# Supplementary Note: Sequential Substitutions in a Nanobody Against Bacterial 8-oxo-dGTP Diphosphatase

The target is 8-oxo-dGTP diphosphatase from Bacteria, and the binder is a nanobody; both are numbered sequentially along the chains shown.

Target sequence: MIHVSAAIIKKETGEILICQRGAGGVCEYLWEFPGGKLEPGETSEECLLRECREELGIEIMVQELFAQTTYAYPEITIAFSFFRAKLIQGEPKAEVHESIKWVLPVELKFYEFCPADVAVVERLLVNQ

Starting binder sequence: QVQLQESGGGLVQAGGSLRLSCAVSGSTVSSLIVGWYRQAPGKQREFVASITRLGYTNYRDSVKGRFTISRDNAKNTVYLQMNSLKPEDTAVYYCNAILMIEGGIITAYAYWGQGTQVTVSS

A model of the two together, with the target as the first chain:
């Protein structure tokens, strides 16, 4: 089983960071919450801090667990843990992603997300 | 346990139409987030269309205006109406469903059908 952590990063305006994947792969040009695979011995918080620094150049504060999703593909199961987080410092850079945007929660309905993120988006739309 | 059965695939001439069906058992279709994905030989599986529990629909840009996803609660089925088909639409089409379990935190499970072949000849 692969463990992935993702962050629902909010800034002071209430906007949430969403990231668009580039060309290639199952989620080509679909949107996602930023994160990545846990490395051996890494906590979810450590993973999110590392991934946000590496992919976006930002510092975050990891808050509570919001959702867990499980995706069973024929050869692999992927377990996702989604955490709320706050932006502490920096401006996100789109060098890894095709695009990045700050959006209000109600605007999430205008973006198509990777399958792993869709349940999270639907919950955020309901719990405004 | 949720199970998905796709049907309605086949061979069709370019410009033609097909309607794919995804019959759901083990859950009520209106309680699921349902999507269609496709995979051509030698390519990765790609998103085609989705419908949320709230009824919002989304489409891959290359199919907008040609494909329509819909849900029939009485038949517990999701449809993909595919019009103006092109050879590049040739693929195995997979139904995907996401079951959400509400609690203190959300837990979600994804289910996949076995796929149905769509072949569009020029």
């Amino acid at each position: 089983m692969i463990h992935v952590s993702a962050a629902i990063i909010k800034k002071e305006t209430g906007e949430i960071l969403i990231c668009q994947r580039g060309a290639g792969g199952v989620c080509e040009y679909l949107w996602e919450f930023p994160g990545g695979k846990l490395e051996p011995g890494e906590t979810s918080e450590e993973c999110l801090l590392r991934e946000c620094r590496e992919e976006l150049g930002i510092e975050i504060m990891v808050q509570e667990l919001f959702a867990q999703t499980t995706y069973a593909y024929p050869e692999i199961t992927i377990a996702f843990s989604f955490f709320r987080a706050k932006l502490i410092q920096g401006e996100p850079k789109a060098e890894v992603h095709e695009s990045i945007k700050w959006v209000l929660p109600v605007e999430l309905k205008f973006y198509e997300f990777c399958p792993a993120d869709v349940a999270v988006v639907e919950r955020l739309l309901v719990n405004q | 346990q949720v199970q998905l059965q796709e049907s309605g695939g086949g061979l069709v001439q370019a410009g033609g139409s097909l309607r794919l069906s995804c019959a759901v058992s083990g859950s009520t279709v209106s309680s699921l987030i349902v999507g269609w994905y496709r995979q051509a030989p030698g390519k990765q599986r790609e998103f085609v269309a989705s419908i949320t529990r709230l009824g919002y629909t989304n489409y891959r840009d290359s199919v907008k205006g040609r494909f329509t996803i819909s849900r029939d609660n009485a038949k517990n089925t999701v449809y993909l109406q595919m019009n103006s088909l092109k050879p590049e639409d040739t693929a195995v089409y997979y139904c995907n469903a996401i079951l959400m379990i509400e609690g203190g935190i959300i837990t979600a499970y994804a289910y996949w059908g076995q796929g149905t072949q769509v072949t569009v000849s020029s």

The structures and binding outcomes below are all computed, and however plausible they look, none has been measured.

## I33V/A108L

The candidate with I33V/A108L is predicted to outbind the starting sequence, which serves as the first parent sequence. In the parent, I33 in CDR1 lies against the target's V118, A119 and E122, while A108 in CDR3 pairs backbone to backbone with Q68 and T70 and touches T69. After the change, V33 keeps only V118. L108 pairs with T70 and A72 instead, and its side chain reaches Y71 and A116. The whole pose shifts, and the N58 side chain gains a hydrogen bond to the backbone of K109. The larger nonpolar side chain at 108 probably helps by covering more of the target, though the two substitutions are not separated. V33 and L108 both enter the parent sequence.

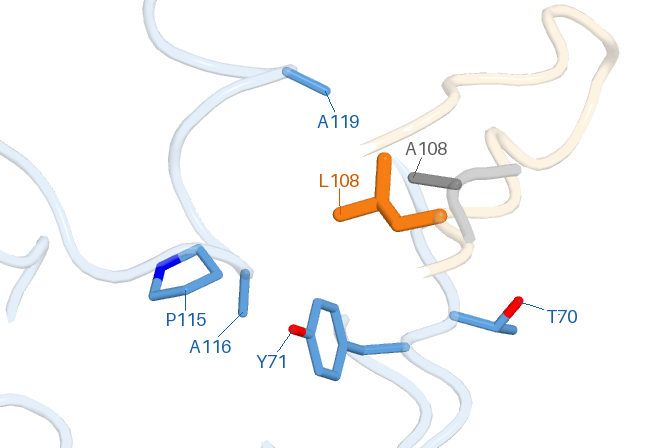
Close-up of A108L with the old side chain in gray, the new one in orange and target residues T70, Y71, P115, A116 and A119 in blue. These views use one predicted model apiece and draw its polar contacts as dashes; the discussion ignores those that don't recur across predictions.

## S50Y/L108Y

S50Y/L108Y, when compared with the parent sequence, is predicted to produce far looser binding. In the parent, S50 in CDR2 hydrogen-bonds to the target's E112, and L108 in CDR3 pairs with the backbone of T70 and A72 while resting on Y71 and A116. The candidate's placement is too uncertain for new contacts to be read. Two bulky tyrosines in place of smaller residues may not fit the space available, but either one could be responsible. The parent sequence keeps S50 and L108.

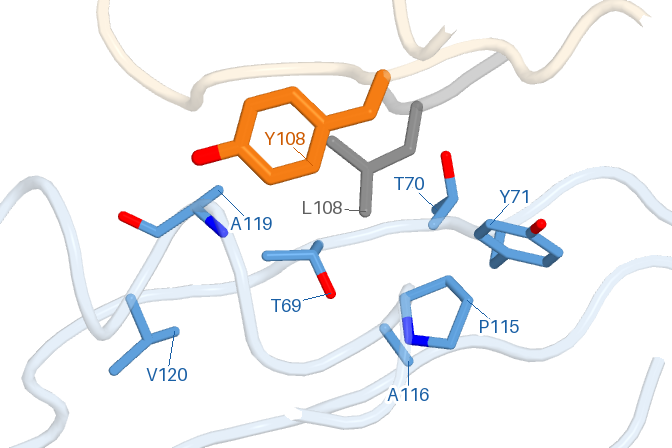
Close-up of L108Y, laid onto the earlier design's pose, with target residues T69, T70, Y71, P115, A116, A119 and V120.

## M100R/I106Q

Predicted status of M100R/I106Q: affinity strongly diminished versus the parent sequence. Both positions are in CDR3. M100 lies against V118 and A119 of the target; I106 pairs backbone to backbone with Q68 and T70, and its side chain meets T69, A119 and R123. With arginine and glutamine there, the model gives no dependable arrangement. A plausible reason is that a charged and a polar side chain replace two nonpolar ones on a largely nonpolar patch. The test does not tell them apart, and the parent sequence stays unchanged.

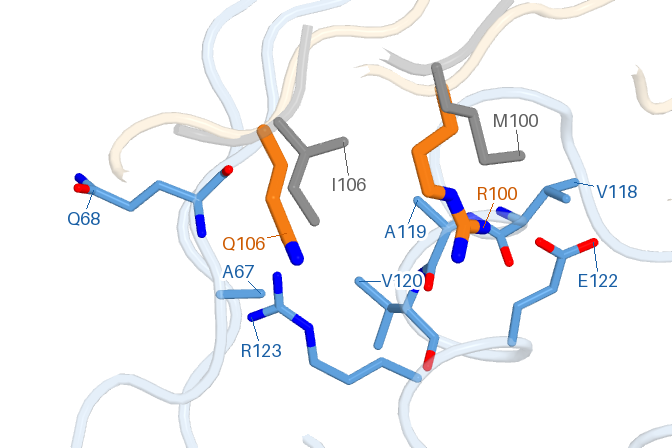
Close-up of M100R and I106Q, laid onto the earlier design's pose, with target residues A67, Q68, V118, A119, V120, E122 and R123.

## L108F/Y109S

The candidate with L108F/Y109S is predicted to underperform the parent sequence by a wide margin. L108 again starts with its backbone pairing to T70 and A72 and its side chain on Y71 and A116. Its CDR3 neighbor Y109 only grazes the target's A72. The candidate has no reliable pose, so the fate of these contacts is unknown. Phenylalanine is nonpolar like leucine, so polarity cannot be the objection at 108; its rigid ring may fit less well, or the loss of the Y109 ring may matter. Neither substitution is carried forward.

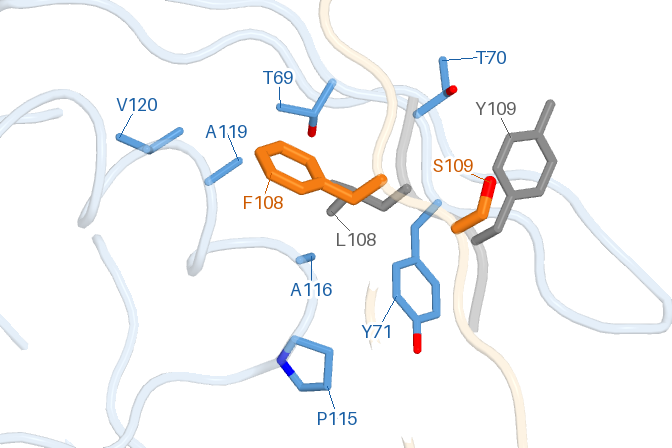
Close-up of L108F and Y109S, laid onto the earlier design's pose, with target residues T69, T70, Y71, P115, A116, A119 and V120.

## T107V/L108A

T107V/L108A, when compared with the parent sequence, is predicted to produce looser binding. T107 in CDR3 skims T70 in the parent; V107 skims Q68 instead. A108 returns to backbone pairing with Q68 and T70 and touches T69, giving up Y71 and A116. The pose moves with it: S50 loses its hydrogen bond to E112, R53 no longer rests on E122, and Y56 leaves L125. Y37 gains P115, V33 gains E122 and R45 gains V26. The smaller alanine probably covers too little of the target, although T107V changes alongside it. The parent sequence retains T107 and L108.

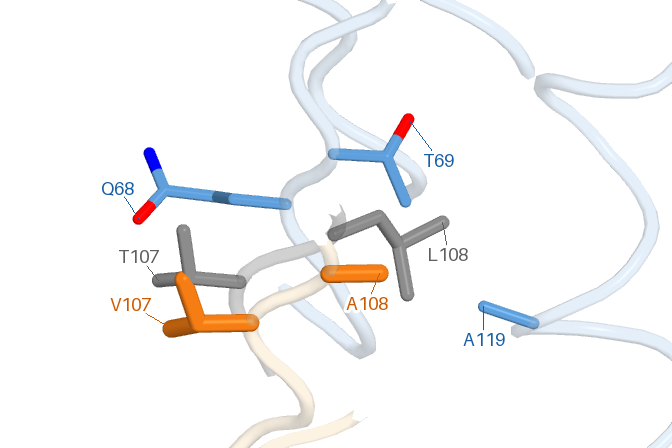
Close-up of T107V and L108A, with the old binder laid onto the new pose and target residues Q68, T69 and A119.

## Y56F/I105E

Predicted status of Y56F/I105E: affinity diminished versus the parent sequence. Y56 in CDR2 sits on the target's K109 and L125, and F56 keeps both contacts without the hydroxyl. I105 in CDR3 rests on Q68 and T69, whereas E105 holds only Q68. The N58 side chain gains a hydrogen bond to the backbone of Y111, which does not offset the deficit. Putting a charge where a nonpolar side chain lay may be costly, but the missing hydroxyl cannot be excluded. Y56 and I105 remain.

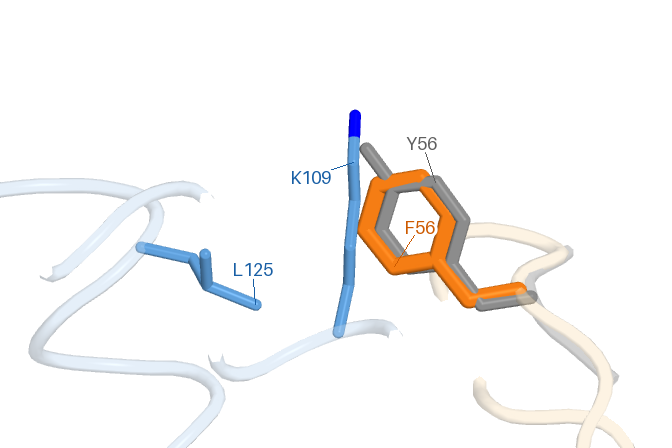
Close-up of Y56F with target residues K109 and L125.

## Y56V/E102D

The candidate with Y56V/E102D is predicted to fall far short of the parent sequence. Y56 covers K109 and L125 from CDR2, and E102 in CDR3 forms a salt bridge with the target's R123. The candidate's pose cannot be trusted, so nothing can be said of the new contacts. Valine has no aromatic ring and is much smaller than tyrosine, which may leave K109 and L125 poorly covered; the shorter acid at 102 is an equally open explanation. Both original residues stay in the parent sequence.

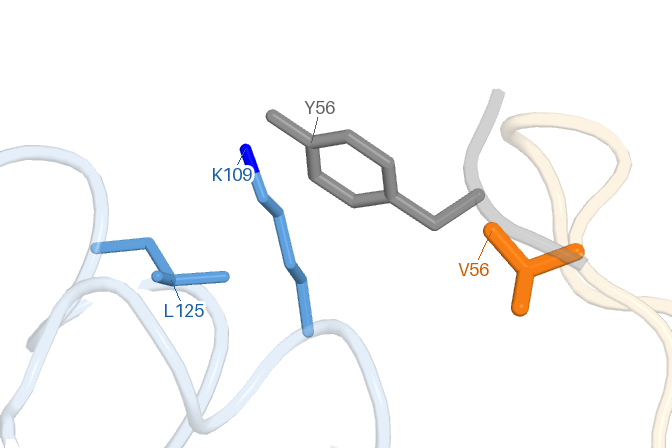
Close-up of Y56V with target residues K109 and L125.

## M100S/L108A

M100S/L108A, when compared with the parent sequence, is predicted to produce far looser binding. M100 loses V118 altogether, and S100 only brushes A119. A108 pairs with Q68 and T70 and touches T69, no longer reaching Y71 or A116. The pose shifts. F47 and S50 both lose E112, and the N58 side chain loses its hydrogen bond to the K109 backbone. New contacts from Y37 to P115, R45 to P74 and T52 to E122 do not make up for this. The likely cause is the loss of nonpolar surface at two CDR3 positions, with their shares unresolved. Neither substitution is adopted.

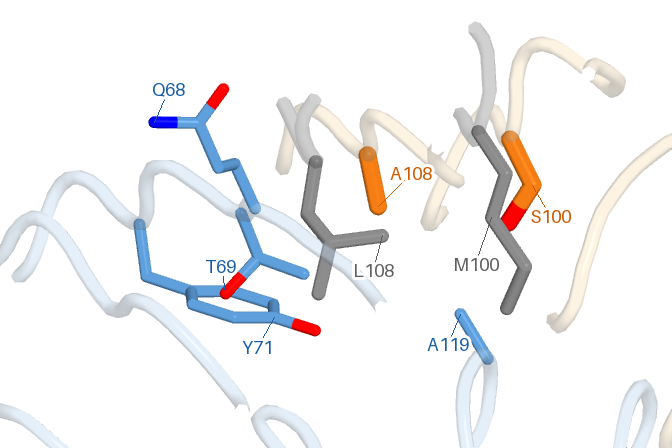
Close-up of M100S and L108A, with the old binder laid onto the new pose and target residues Q68, T69, Y71 and A119.

## G104D/I105V

Predicted status of G104D/I105V: affinity improved over the parent sequence. G104 in CDR3 scarcely meets Q68, and D104 has no steady contact with the target. V105 keeps the places of I105 on Q68 and T69. Valine, slightly smaller but still nonpolar, evidently preserves this contact in the model, yet nothing in the listed contacts explains why the candidate improves. The benefit belongs to the pair, and D104 and V105 are carried into the parent sequence.

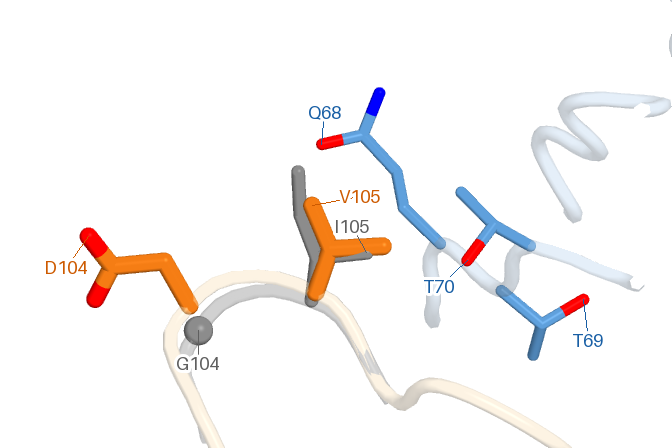
Close-up of G104D and I105V with target residues Q68, T69 and T70.

## V33F/E102D

The candidate with V33F/E102D is predicted to underperform the parent sequence. V33 in CDR1 rests on the target's V118, and so does F33. E102, which in this parent merely grazes R123, becomes a D102 with no steady contact. I106 gains R123. These small differences do not clearly explain the loss. The shorter acid may simply reach R123 less well, but the larger ring at 33 arrives with it. V33 and E102 are kept.

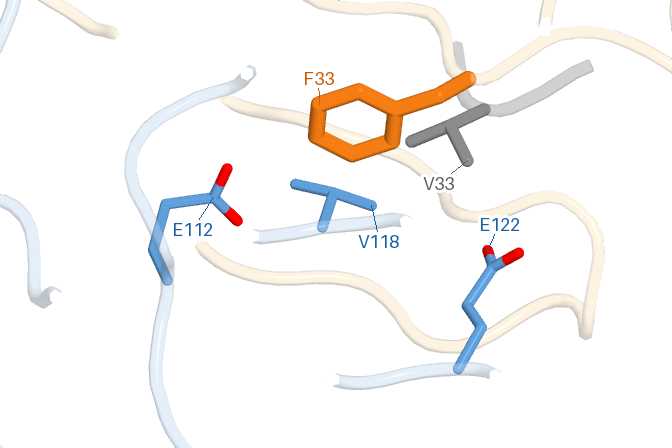
Close-up of V33F with target residues E112, V118 and E122.

## T28D/T107Q/A110G

T28D/T107Q/A110G, when compared with the parent sequence, is predicted to produce far tighter binding. Position 28 in CDR1 has no steady target contact before or after. At 107 in CDR3, glutamine skims T70 just as threonine does. A110 rests on Y71, while G110 hardly reaches it. The one listed gain is nearby, where Y109 now settles on A72. Perhaps the smaller glycine makes room for that, but the contacts do not account for so large an effect, and the three substitutions cannot be ranked. D28, Q107 and G110 all join the parent sequence.

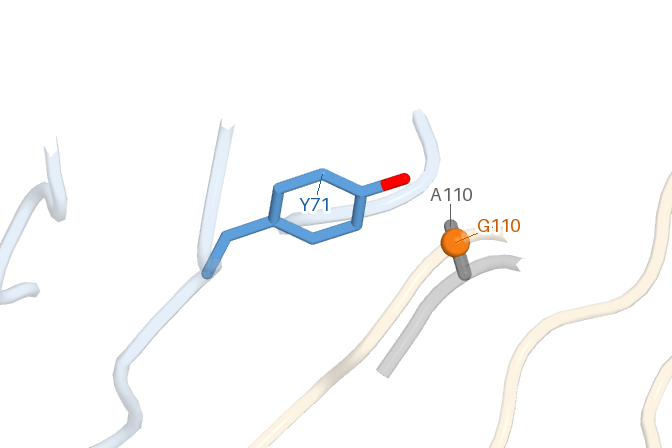
Close-up of A110G with target residue Y71.

## I106P/L108Q/Y109S

Predicted status of I106P/L108Q/Y109S: affinity strongly diminished versus the parent sequence. All three CDR3 residues start in contact. I106 pairs with the backbone of Q68 and T70 and rests on T69 and A119; L108 pairs with T70 and A72 and covers Y71 and A116; Y109 lies on A72. The candidate has no pose firm enough to interpret. Proline's constrained backbone is poorly suited to such pairing, which may contribute, though the three changes are inseparable. The parent sequence is unaltered.

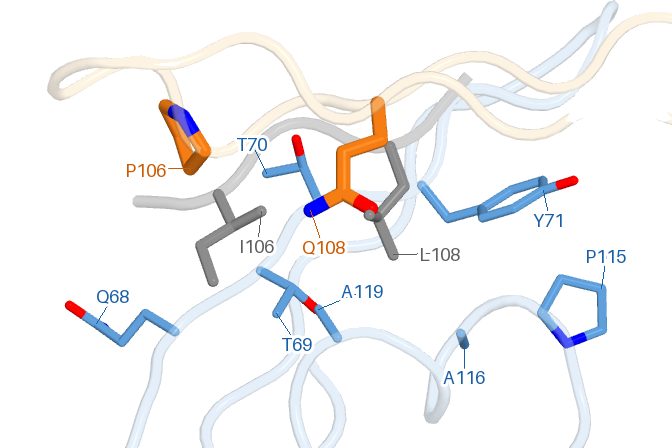
Close-up of I106P and L108Q, laid onto the earlier design's pose, with target residues Q68, T69, T70, Y71, P115, A116 and A119.

## L54G/Y109L

The candidate with L54G/Y109L is predicted to bind far less well than the parent sequence. L54 in CDR2 rests on the target's V126; G54 loses that contact, although its backbone hydrogen-bonds to E122. Y109 leaves A72 when it becomes leucine. The pose shifts, so Q44 loses G24, and F47 and S50 lose E112. K64 gains a salt bridge with E112, but D61 brings a like charge close to the same residue. Glycine's lack of a side chain probably leaves V126 exposed, with Y109L possibly adding to the damage. L54 and Y109 stay.

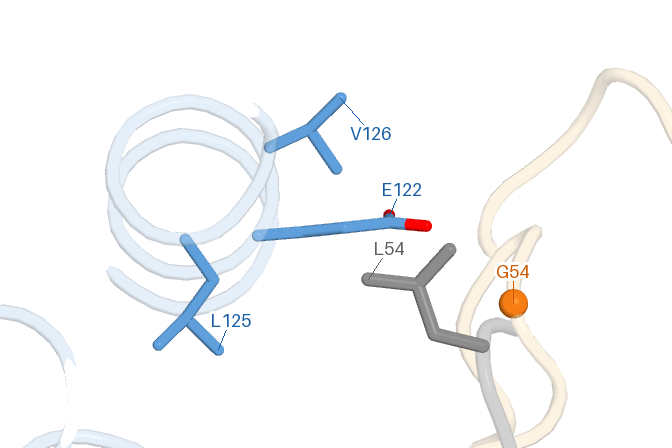
Close-up of L54G with target residues E122, L125 and V126.

## L54S/L108V

L54S/L108V, when compared with the parent sequence, is predicted to produce far looser binding. S54 has no steady contact, so V126 is lost again. V108 preserves the backbone pairing with T70 and A72 and the contact with Y71, but gives up A116. Around them, R53 no longer rests on E122, Y56 leaves L125 and N58 leaves Y111. Both new side chains are smaller than leucine, which likely reduces nonpolar coverage at each site; their separate costs are unknown. The parent sequence keeps both leucines.

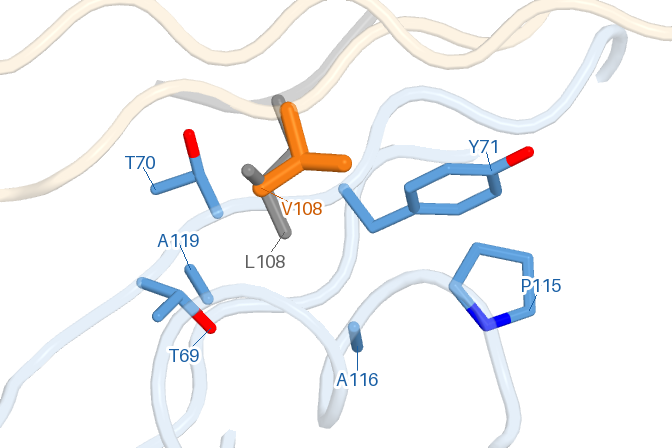
Close-up of L108V with target residues T69, T70, Y71, P115, A116 and A119.

## N58E/I98L/I106L

Predicted status of N58E/I98L/I106L: affinity strongly diminished versus the parent sequence. In CDR2, the N58 side chain hydrogen-bonds to the backbone of K109 and rests on F110 and Y111; E58 instead lies by E112 and hydrogen-bonds to the backbone of F113. In CDR3, L98 trades V118 for Y71 while keeping P115. L106 pairs with F66 and Q68 rather than Q68 and T70, and meets A67 and R123 in place of T69 and A119. The pose shifts, and S50 and F47 lose their E112 contacts. Setting one acid beside another is probably unfavorable, but the two CDR3 changes may matter as much. None is retained.

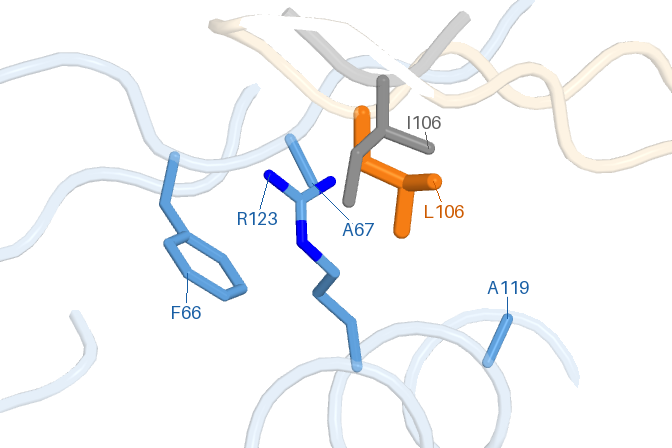
Close-up of I106L, with the old binder laid onto the new pose and target residues F66, A67, A119 and R123.

## L99R/I101T

The candidate with L99R/I101T is predicted to perform far worse than the parent sequence. Neither CDR3 position has a steady target contact, before or after. The listed losses are elsewhere: L54 leaves V126, and I106 leaves T69. Direct contacts therefore do not explain the result. The original nonpolar side chains may help hold the binder's own loop in shape, but that remains a guess. L99 and I101 are kept.

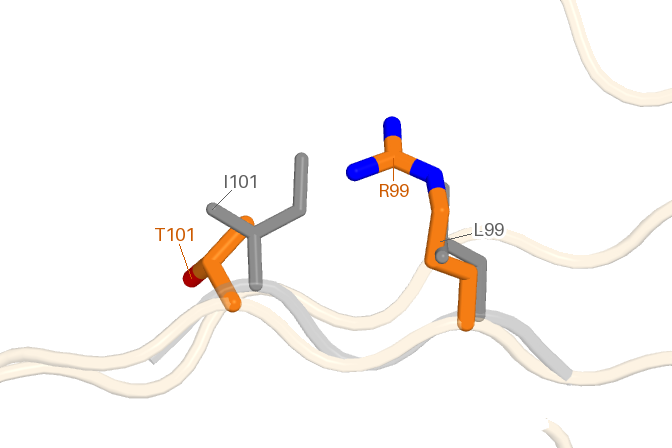
Close-up of L99R and I101T, with no target residue close enough to be drawn.

## L54F/I106E

L54F/I106E, when compared with the parent sequence, is predicted to produce far looser binding. F54 keeps V126 and adds E122, so CDR2 loses no listed contact at this position. E106 retains the backbone pairing with Q68 and T70, but its side chain gives up T69 and A119. L108 gains A119. A charged side chain is a likely poor substitute for isoleucine beside A119, though the larger ring at 54 is not cleared. Both substitutions are dropped.

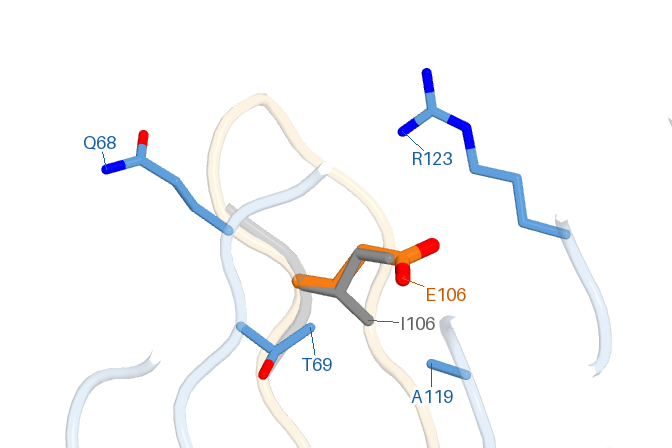
Close-up of I106E with target residues Q68, T69, A119 and R123.

## G103Q/L108G/G110D

Predicted status of G103Q/L108G/G110D: affinity strongly diminished versus the parent sequence. G103 has no steady target contact, L108 holds T70 and A72 through its backbone and Y71 and A116 through its side chain, and G110 just touches Y71. The candidate's pose is not dependable enough to show what replaces them. Glycine at 108 offers no side chain to cover Y71 and A116, a probable but not isolated cause. The parent sequence is unchanged.

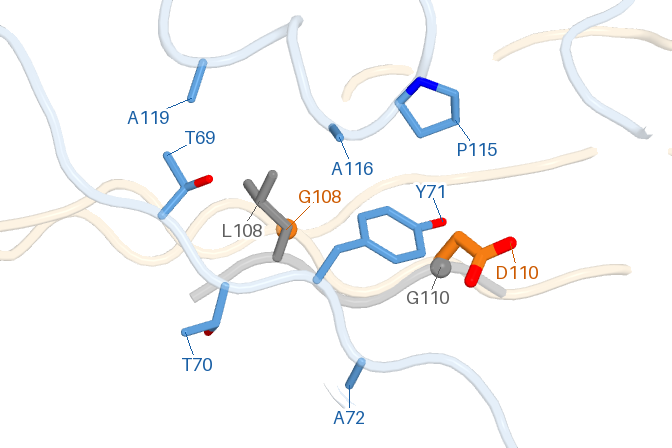
Close-up of L108G and G110D, laid onto the earlier design's pose, with target residues T69, T70, Y71, A72, P115, A116 and A119.

## Overall best sequence

The best candidate is the one reached with T28D/T107Q/A110G. It also carries I33V, A108L, G104D and I105V, and its predicted binding is far better than that of the starting sequence.

Final binder sequence: QVQLQESGGGLVQAGGSLRLSCAVSGSDVSSLVVGWYRQAPGKQREFVASITRLGYTNYRDSVKGRFTISRDNAKNTVYLQMNSLKPEDTAVYYCNAILMIEGDVIQLYGYWGQGTQVTVSS

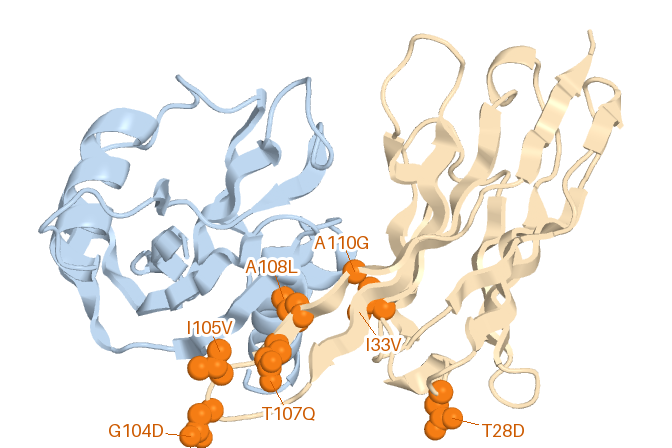
The whole final complex, with the target in pale blue, the binder in pale orange and the side chains that differ from the start as orange spheres.

## What this target wants from a binder

The predictions favor a CDR3 that pairs along the target strand from Q68 to A72 while placing nonpolar side chains against the neighboring helix. Position 108 is the most heavily tested. Leucine is favored there, and tyrosine, phenylalanine, alanine, glutamine, valine and glycine all lose, though always with a partner substitution. Position 106 favors isoleucine: glutamine, proline, leucine and glutamate each appear in losing combinations, even when the backbone pairing survives. Position 100 favors methionine over arginine or serine against V118 and A119. Position 105 accepts valine, while glutamate there belongs to a losing pair.

In CDR2, the predictions favor leucine at 54 against V126, tyrosine at 56 over K109 and L125, and asparagine at 58 near K109, F110 and Y111. The target's acids also matter. R53 forms a salt bridge with E122 and S50 hydrogen-bonds to E112; R53 was never varied, so its importance is inferred from contacts alone. An added acid near E112 looks unwise.

Some preferences lie beyond direct contact. Y109 is best left as tyrosine, and L99 and I101 are best left nonpolar, although the reasons are unclear. Valine at 33, aspartate at 28 and 104, glutamine at 107 and glycine at 110 came with predicted gains, but only in groups, so their individual worth is unknown. What to avoid, on this evidence, is charge or polarity on the nonpolar CDR3 contacts, and side chains at 108 that are either much smaller than leucine or aromatic.